Nanobody mutations at a loop site of a MIP18 family-like protein

A phenylalanine in a loop is the most distinctive residue of this site on a MIP18 family-like domain-containing protein from Bacteroidota. All structures and binding effects below are model predictions, and experiments might show otherwise.

Target sequence: MIISLTEPYSNEKLKAQQALYNVIDPELFVNVVDLGLIYEIAFGDDDSISVTMTLSTPHCPMGEAITNGVKNALEMTFPGKKADINLTFDPPWSFEMLTEEGRAQLGV

Starting nanobody: EVQLVESGGGLVQTGDSLRLSCAASGSSFSLNSYAWFRQAPGKQRELVARVSSEGSTLYADFAKVRFTISRDTAKQTVYLQMSSLRPEDTAVYYCAVGNSVSVYWGQGTQVTVSS

Structure prediction before any mutation:
């Protein structure tokens, strides 16, 4: 995910991304940002955070742990805001979504 | 809460073998994934090996030939068998466990390989 410094809420989006580096996929043991699971983070004027994200497969047994980890990390980082997870598989996740660091940690 | 206890580290010579163990205790989590990470002074923590909840393994390139991860699900224990150790393998080795709730980390065990 790339954040423009001139877009609305850019500082909040950068802070959110930094927090999400601490959210680890419990099966792959790579953070959700380096796995390329985070498609968009949107901040609303109503103290809302909307996260559009995916999982590496639709049947990921760790999926609830991952999405709850994202929600909790953002609500801890932004007290008073509510984070909602919009899980999508369009586009479906692929190995091309890994960052270089994610590829190195997975050995691919 | 899950607690992890690593053991088996120490000082060894180049070419030696070591077996690290990590025992997990606490909540039942029979479908857990296990991993070993290492961190050398001044370097970032890096994955050594993992075994998924389904039993599949993955190794970092430096580990593919010389290291073997295995687990004993009945004992909730993961092992790292390290062979042909080199000074570059000197690091603190951390065990990690993933389940449907979270990732849990051990405190680490030091491995030092002298030339």

Numbering is sequential along each chain, not an antibody scheme. The phenylalanine, target F29, initially meets binder S33, A35, F37, R50, A96 and V103. Mutations always refer to the binder, and the baseline is the best design so far.

(1) L58V+G98K. In CDR2, L58 rests on target L106, while G98 in CDR3 grazes target P26, F29 and M62. Predicted binding falls sharply. No reliable pose emerges. Lysine may crowd the target loop, but the two effects cannot be separated.

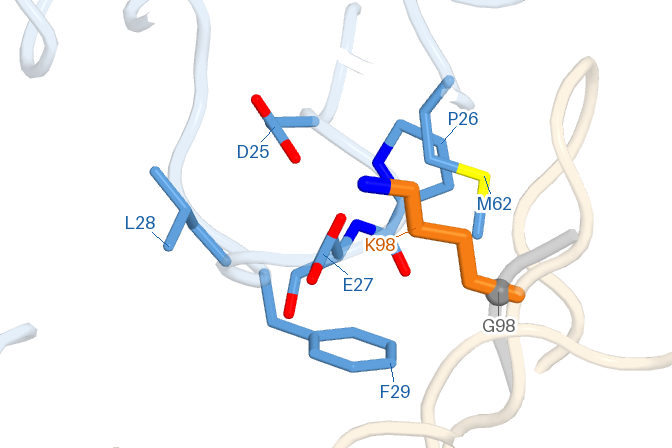
G98K overlaid on the baseline pose near target P26, F29 and M62, with the old side chain gray, the new one orange and the target blue. The close-ups each come from a single predicted structure, whose polar contacts are dashed; only those that persist from model to model count as bonds in the text.

(2) A35S+S100P. A35 in CDR1 lies against target F29, and S100 in CDR3 skims target P61, M62 and A65. The mutant likely ranks far below the baseline, and its placement is uncertain. A hydroxyl may suit the aromatic ring poorly, or proline may distort CDR3.

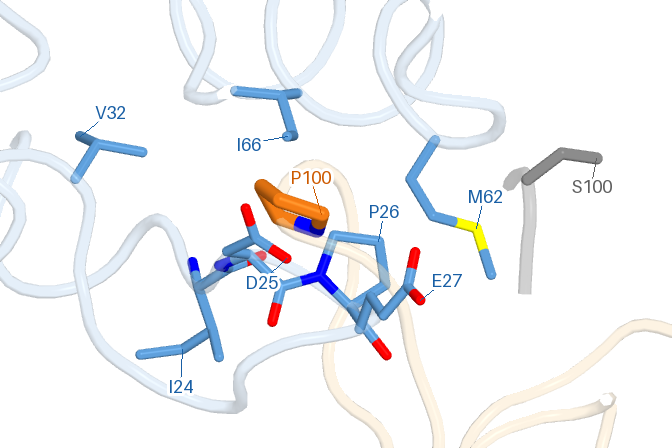
S100P overlaid on the baseline pose near target P26, E27 and M62.

(3) S102G. This CDR3 serine lightly touches target P26 and A65. Predicted binding is greatly improved, and the mutant becomes the baseline. Glycine only grazes P26, but elsewhere binder L47 gains target F29, binder A60 gains target Q105, and binder Y59 forms a backbone hydrogen bond with target G107. Removing the side chain may let the whole nanobody seat better.

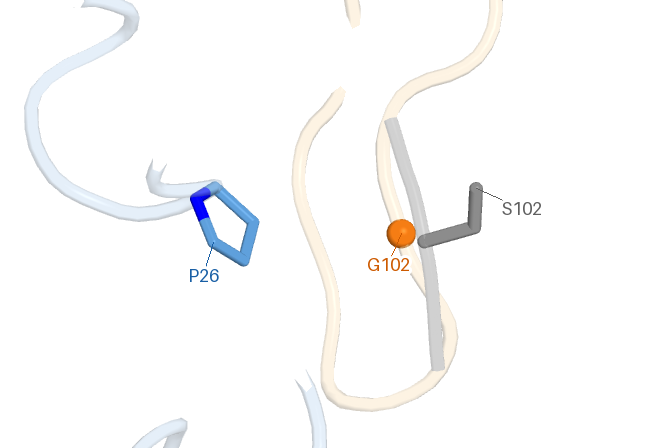
S102G beside target P26.

(4) Y59W+N99L. Y59 in CDR2 bonds backbone to backbone with target G107, and N99 in CDR3 brushes target P26, M62 and A65. The predicted direction is steeply downward. That bond disappears along with the L47 and A60 contacts, although binder W105 reaches target I24. Either mutation could be unseating this edge of the interface.

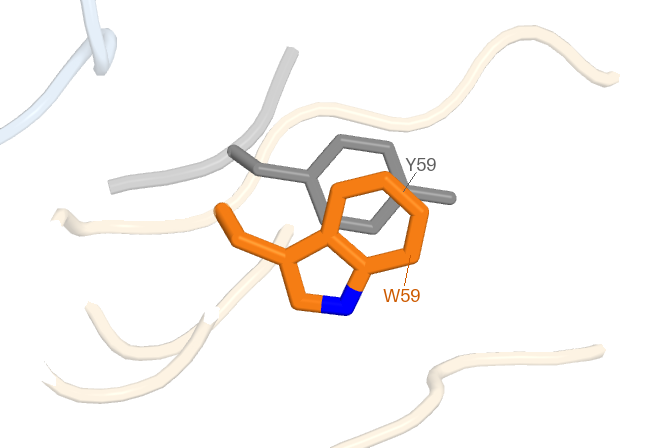
Y59W, with no target residue near enough to draw.

(5) Y34P+A35R. In CDR1, Y34 has marginal contact with target F29 and A35 sits against it. The pair likely puts the binder far below the baseline, with no dependable pose. Proline could disrupt the strand, and arginine is probably too long and polar for the space beside F29.

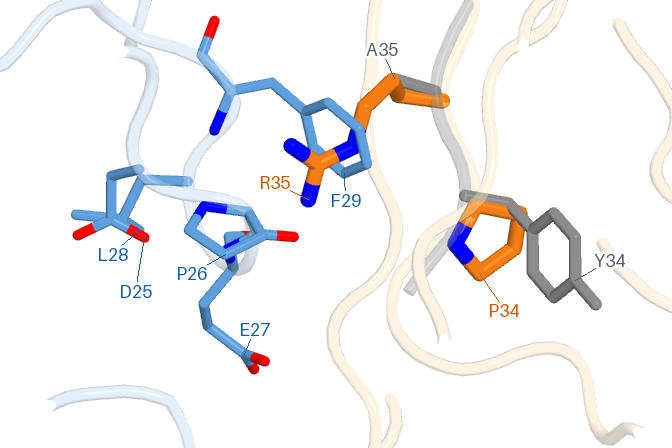
Y34P+A35R overlaid on the baseline pose near target E27, L28 and F29.

(6) S33P+L58F. S33 in CDR1 hydrogen-bonds to target E27 and contacts F29, while L58 rests on target L106. Predicted binding improves, and both mutations are carried forward. P33 lies against target E27, F29 and M62, and F58 covers target Q105, L106 and G107. This wider nonpolar contact may outweigh the lost L47 contacts and Y59 bond, and the approach of binder E54 to the like-charged E27. Neither mutation can be credited alone.

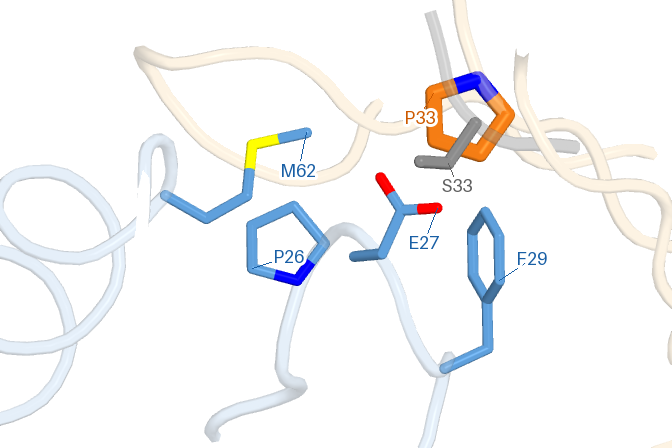
S33P beside target P26, E27, F29 and M62.

(7) Y34W+G98Q. Both original residues graze target F29, and G98 also skirts P26 and M62. Expected binding drops steeply. The complex has no trustworthy pose. Either enlargement could be responsible, though this again places a side chain where glycine lies close to the target loop.

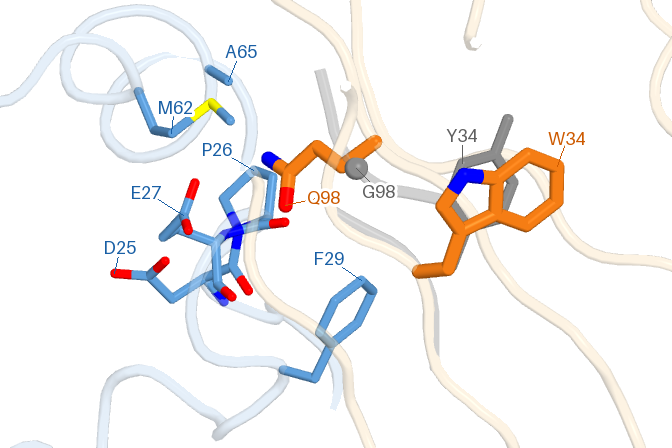
Y34W+G98Q overlaid on the baseline pose near target P26, F29 and M62.

(8) P33Y+V103Y. P33 contacts target E27, F29 and M62, and V103 in CDR3 contacts target I24 and P26. This mutant likely ranks below the baseline. The tyrosines keep those partners, Y103 adds a hydrogen bond to the target N22 backbone, and binder E54 moves away from E27. The contacts do not explain the decline.

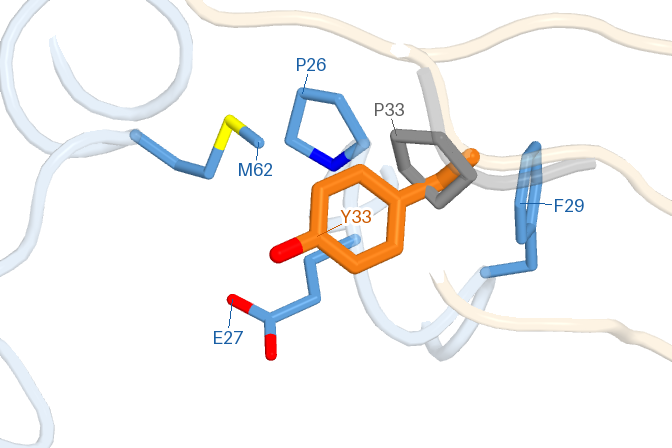
P33Y beside target P26, E27, F29 and M62.

(9) Y34Q+V97I. Y34 and the CDR3 residue V97 each touch target F29 only faintly. Predicted binding is essentially unchanged, so the baseline stands. The replacements are equally peripheral, suggesting that neither side chain contributes much to the interface.

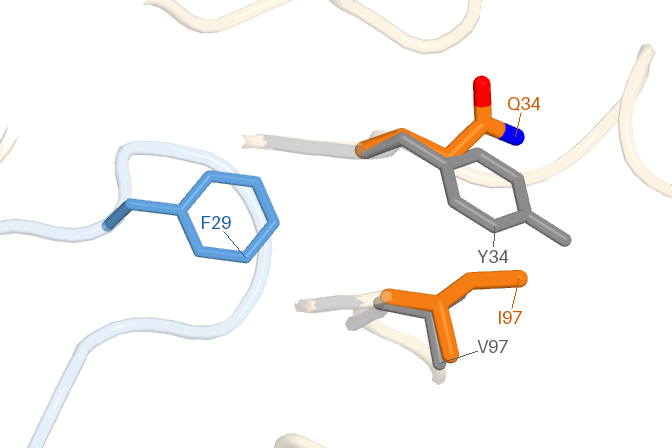
Y34Q+V97I beside target F29.

(10) S100N. S100 skims target P61, M62, E64 and A65. The prediction moves in no clear direction, and the mutation is not kept. Asparagine stays in light contact with all but E64, while binder P33 loses M62. This rim position appears to accept either small polar residue.

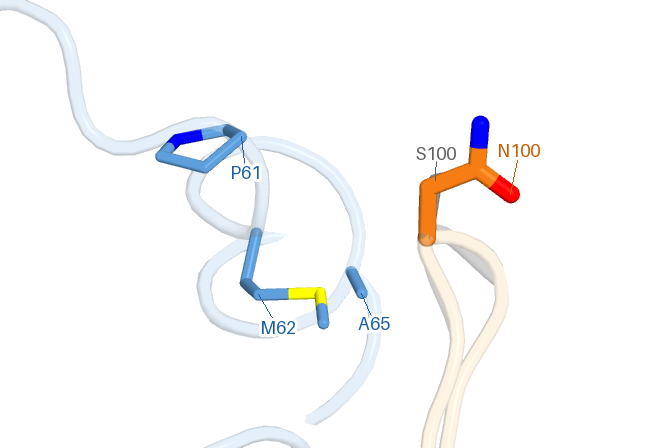
S100N beside target P61, M62 and A65.

(11) S53Y+G98P. S53 in CDR2 brushes target E27, and G98 lies near target P26, F29 and M62. The binder likely ranks far below the baseline and cannot be placed with confidence. Proline may deny CDR3 a conformation that glycine allows, although this pair alone cannot clear the tyrosine.

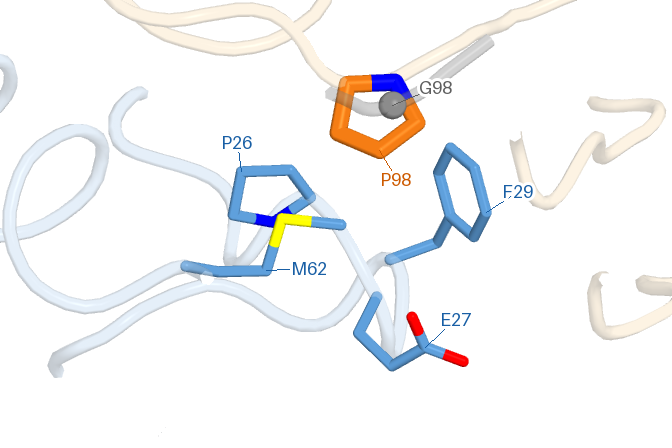
G98P overlaid on the baseline pose near target P26, E27, F29 and M62.

(12) F58E+G102L. F58 covers target Q105, L106 and G107, and G102 grazes target P26 and A65. Predicted binding is greatly reduced, with no settled pose. Glutamate brings charge beside the nonpolar L106, and leucine adds bulk where removing serine helped; either could matter.

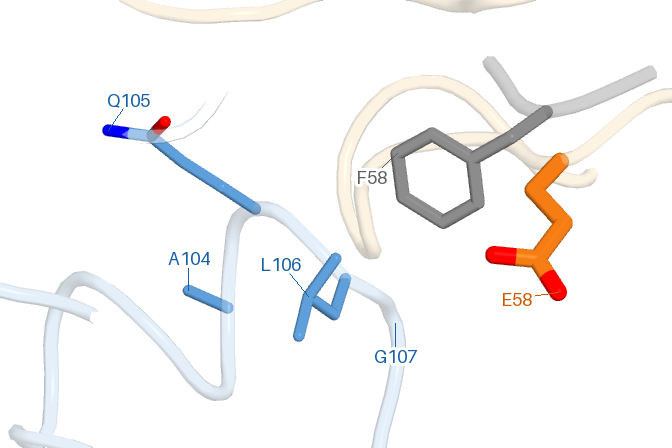
F58E beside target A104, Q105, L106 and G107.

(13) R50F. R50 in CDR2 hydrogen-bonds to the backbones of target L28 and Q105 and lies against L28 and F29. The computed effect on binding is strongly downward. Phenylalanine keeps the packing but cannot make the bonds. The pose shifts, binder V103 gains F29, and binder F58 loses target Q105 and L106. Arginine's polar tip probably anchors the orientation.

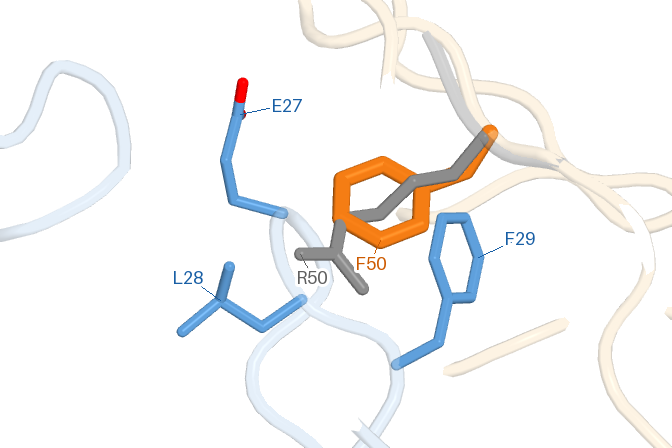
R50F near target E27, L28 and F29, with the old binder overlaid on the new pose.

(14) F58W+G98S. F58 spans target Q105 to G107, and G98 skirts target P26, F29 and M62. The mutant likely ranks far below the baseline. W58 bonds to the Q105 backbone but gives up L106 and G107, while S98 bonds to the P26 backbone and presses on P26 and F29. Binder P33 loses E27 and M62, and binder R50 stops packing on L28. Despite some gains elsewhere, the added bulk may displace central contacts.

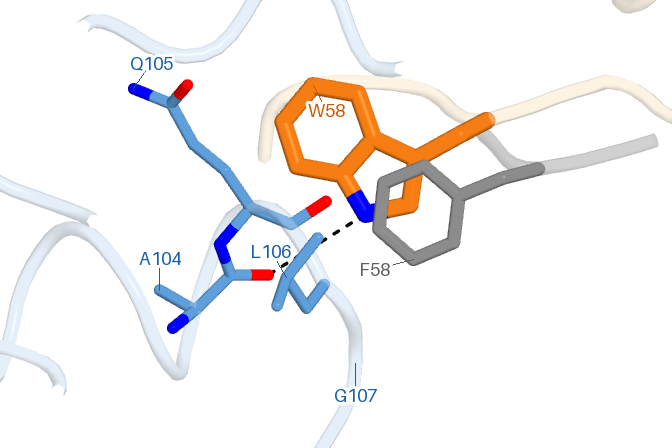
F58W beside target A104, Q105, L106 and G107.

(15) S53Y. S53 has only slight contact with target E27. Predicted binding is about the same, and the baseline is retained. Tyrosine finds no steady partner, binder P33 loses M62, and binder E54 leaves E27. This tolerance points to G98P as the likely cause of the drop in mutant 11.

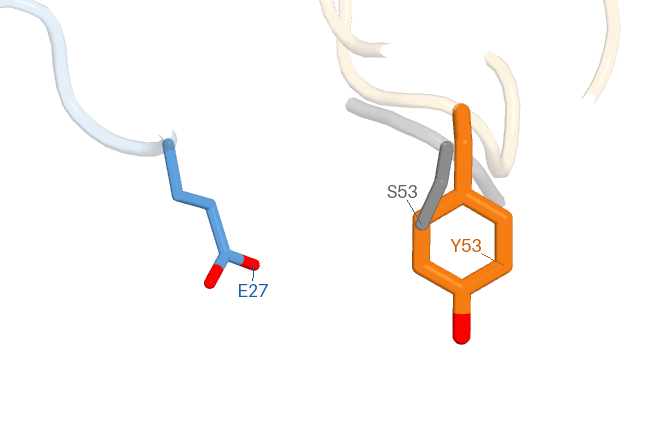
S53Y beside target E27.

(16) F58S+V101T. F58 covers target Q105 to G107, and V101 in CDR3 grazes target A65. Predicted binding rises, and both mutations enter the baseline. S58 merely brushes L106, and T101 still grazes A65. Binder L47 regains F29 and Q105, and binder R50 trades its backbone bonds to L28 and Q105 for one to E27. A smaller residue 58 may let the framework settle closer, though its effect is not isolated.

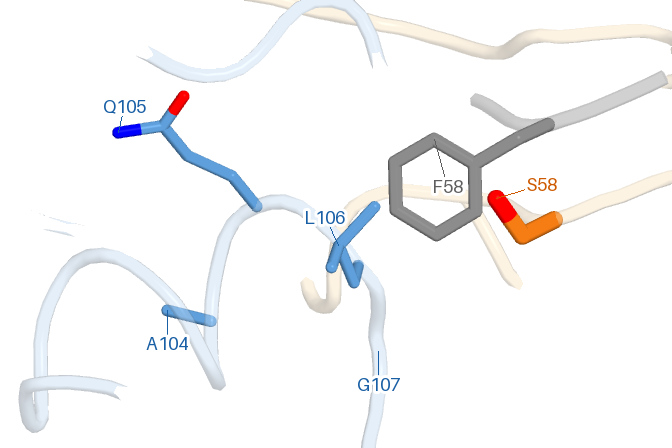
F58S beside target A104, Q105, L106 and G107.

(17) Y59L. Y59 again shares a backbone hydrogen bond with target G107. The mutant likely ranks alongside the baseline and is not adopted. L59 only skims target Q105 to G107, and binder A60 loses its backbone bond to Q105. These edge bonds thus appear dispensable here.

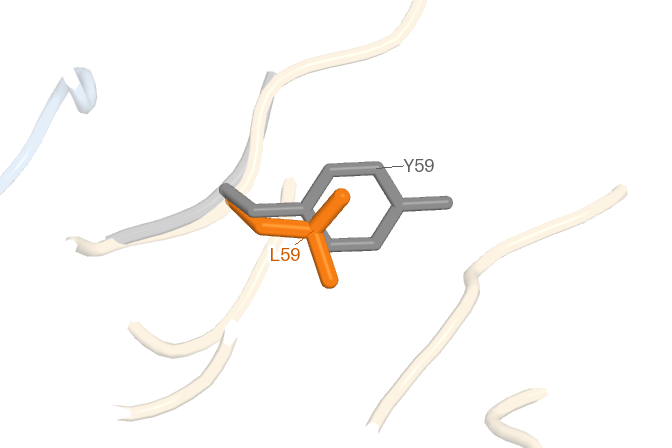
Y59L, with no target residue near enough to draw.

(18) Y59W. The same tyrosine, bonded to the target G107 backbone, now changes to tryptophan without an accompanying mutation. Predicted binding is reduced, and the baseline holds. The bond persists, so the contacts offer no explanation. Tryptophan may also have contributed to the decline in mutant 4.

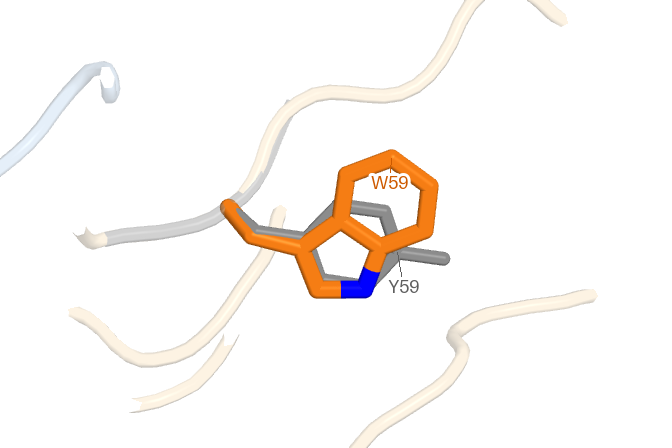
Y59W, with no target residue close enough to show.

(19) S100W+G102F. S100 skims target P61, M62 and A65, and G102 grazes target P26 and A65. The predicted direction is sharply downward, and no credible pose remains. Two aromatic rings probably overfill the space between CDR3 and the target, though their shares are unknown.

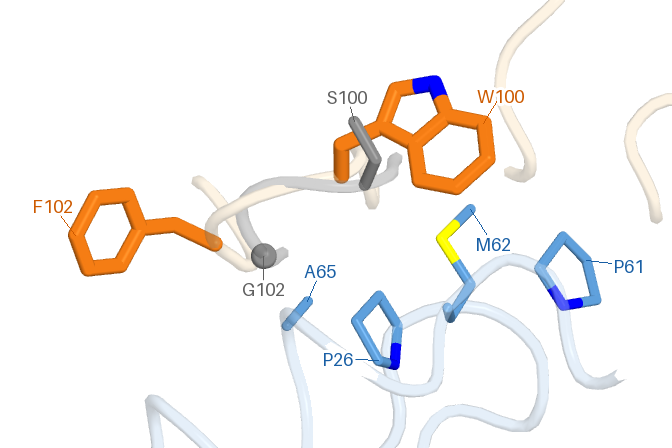
S100W+G102F overlaid on the baseline pose near target P26, P61, M62 and A65.

The best design overall is mutant 16, which carries S33P+L58S+V101T+S102G. It is predicted to bind far better than the start, with a confidently modelled interface.

Final nanobody: EVQLVESGGGLVQTGDSLRLSCAASGSSFSLNPYAWFRQAPGKQRELVARVSSEGSTSYADFAKVRFTISRDTAKQTVYLQMSSLRPEDTAVYYCAVGNSTGVYWGQGTQVTVSS

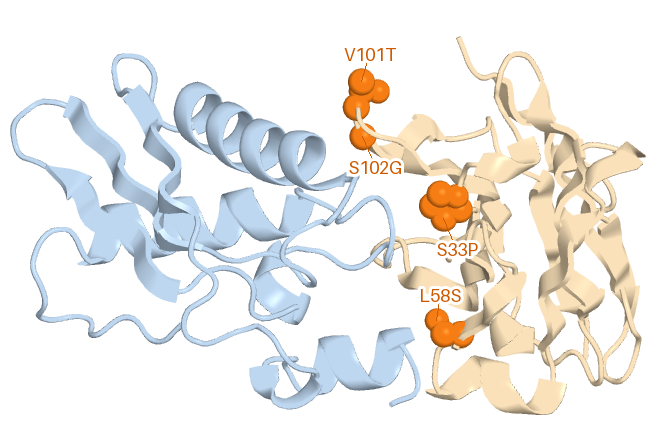
The final complex, with the target pale blue, the binder pale orange and the side chains that differ from the start as orange spheres.

The predictions favor a largely nonpolar enclosure for target F29, formed by binder P33, A35, F37, L47, A96 and V103, with binder V103 and W105 also covering target I24. They favor arginine at binder position 50, which combines packing on target L28 and F29 with a backbone hydrogen bond and a salt bridge to target E27. Along the edge, binder Y59, A60, D61 and K64 hydrogen-bond to the backbone of target A104, Q105 and G107, and a small serine suffices at binder position 58.

In CDR3, the predictions favor glycine at 102 and probably at 98, where every replacement fares badly, although always with a second mutation. Small polar residues suit position 100. The changes to avoid are phenylalanine at 50, tryptophan at 59 and, less certainly, polar residues at 35 or added bulk at 98 and 102. Overall, this target appears to reward a close fit around F29 more than larger side chains or extra hydrogen bonds.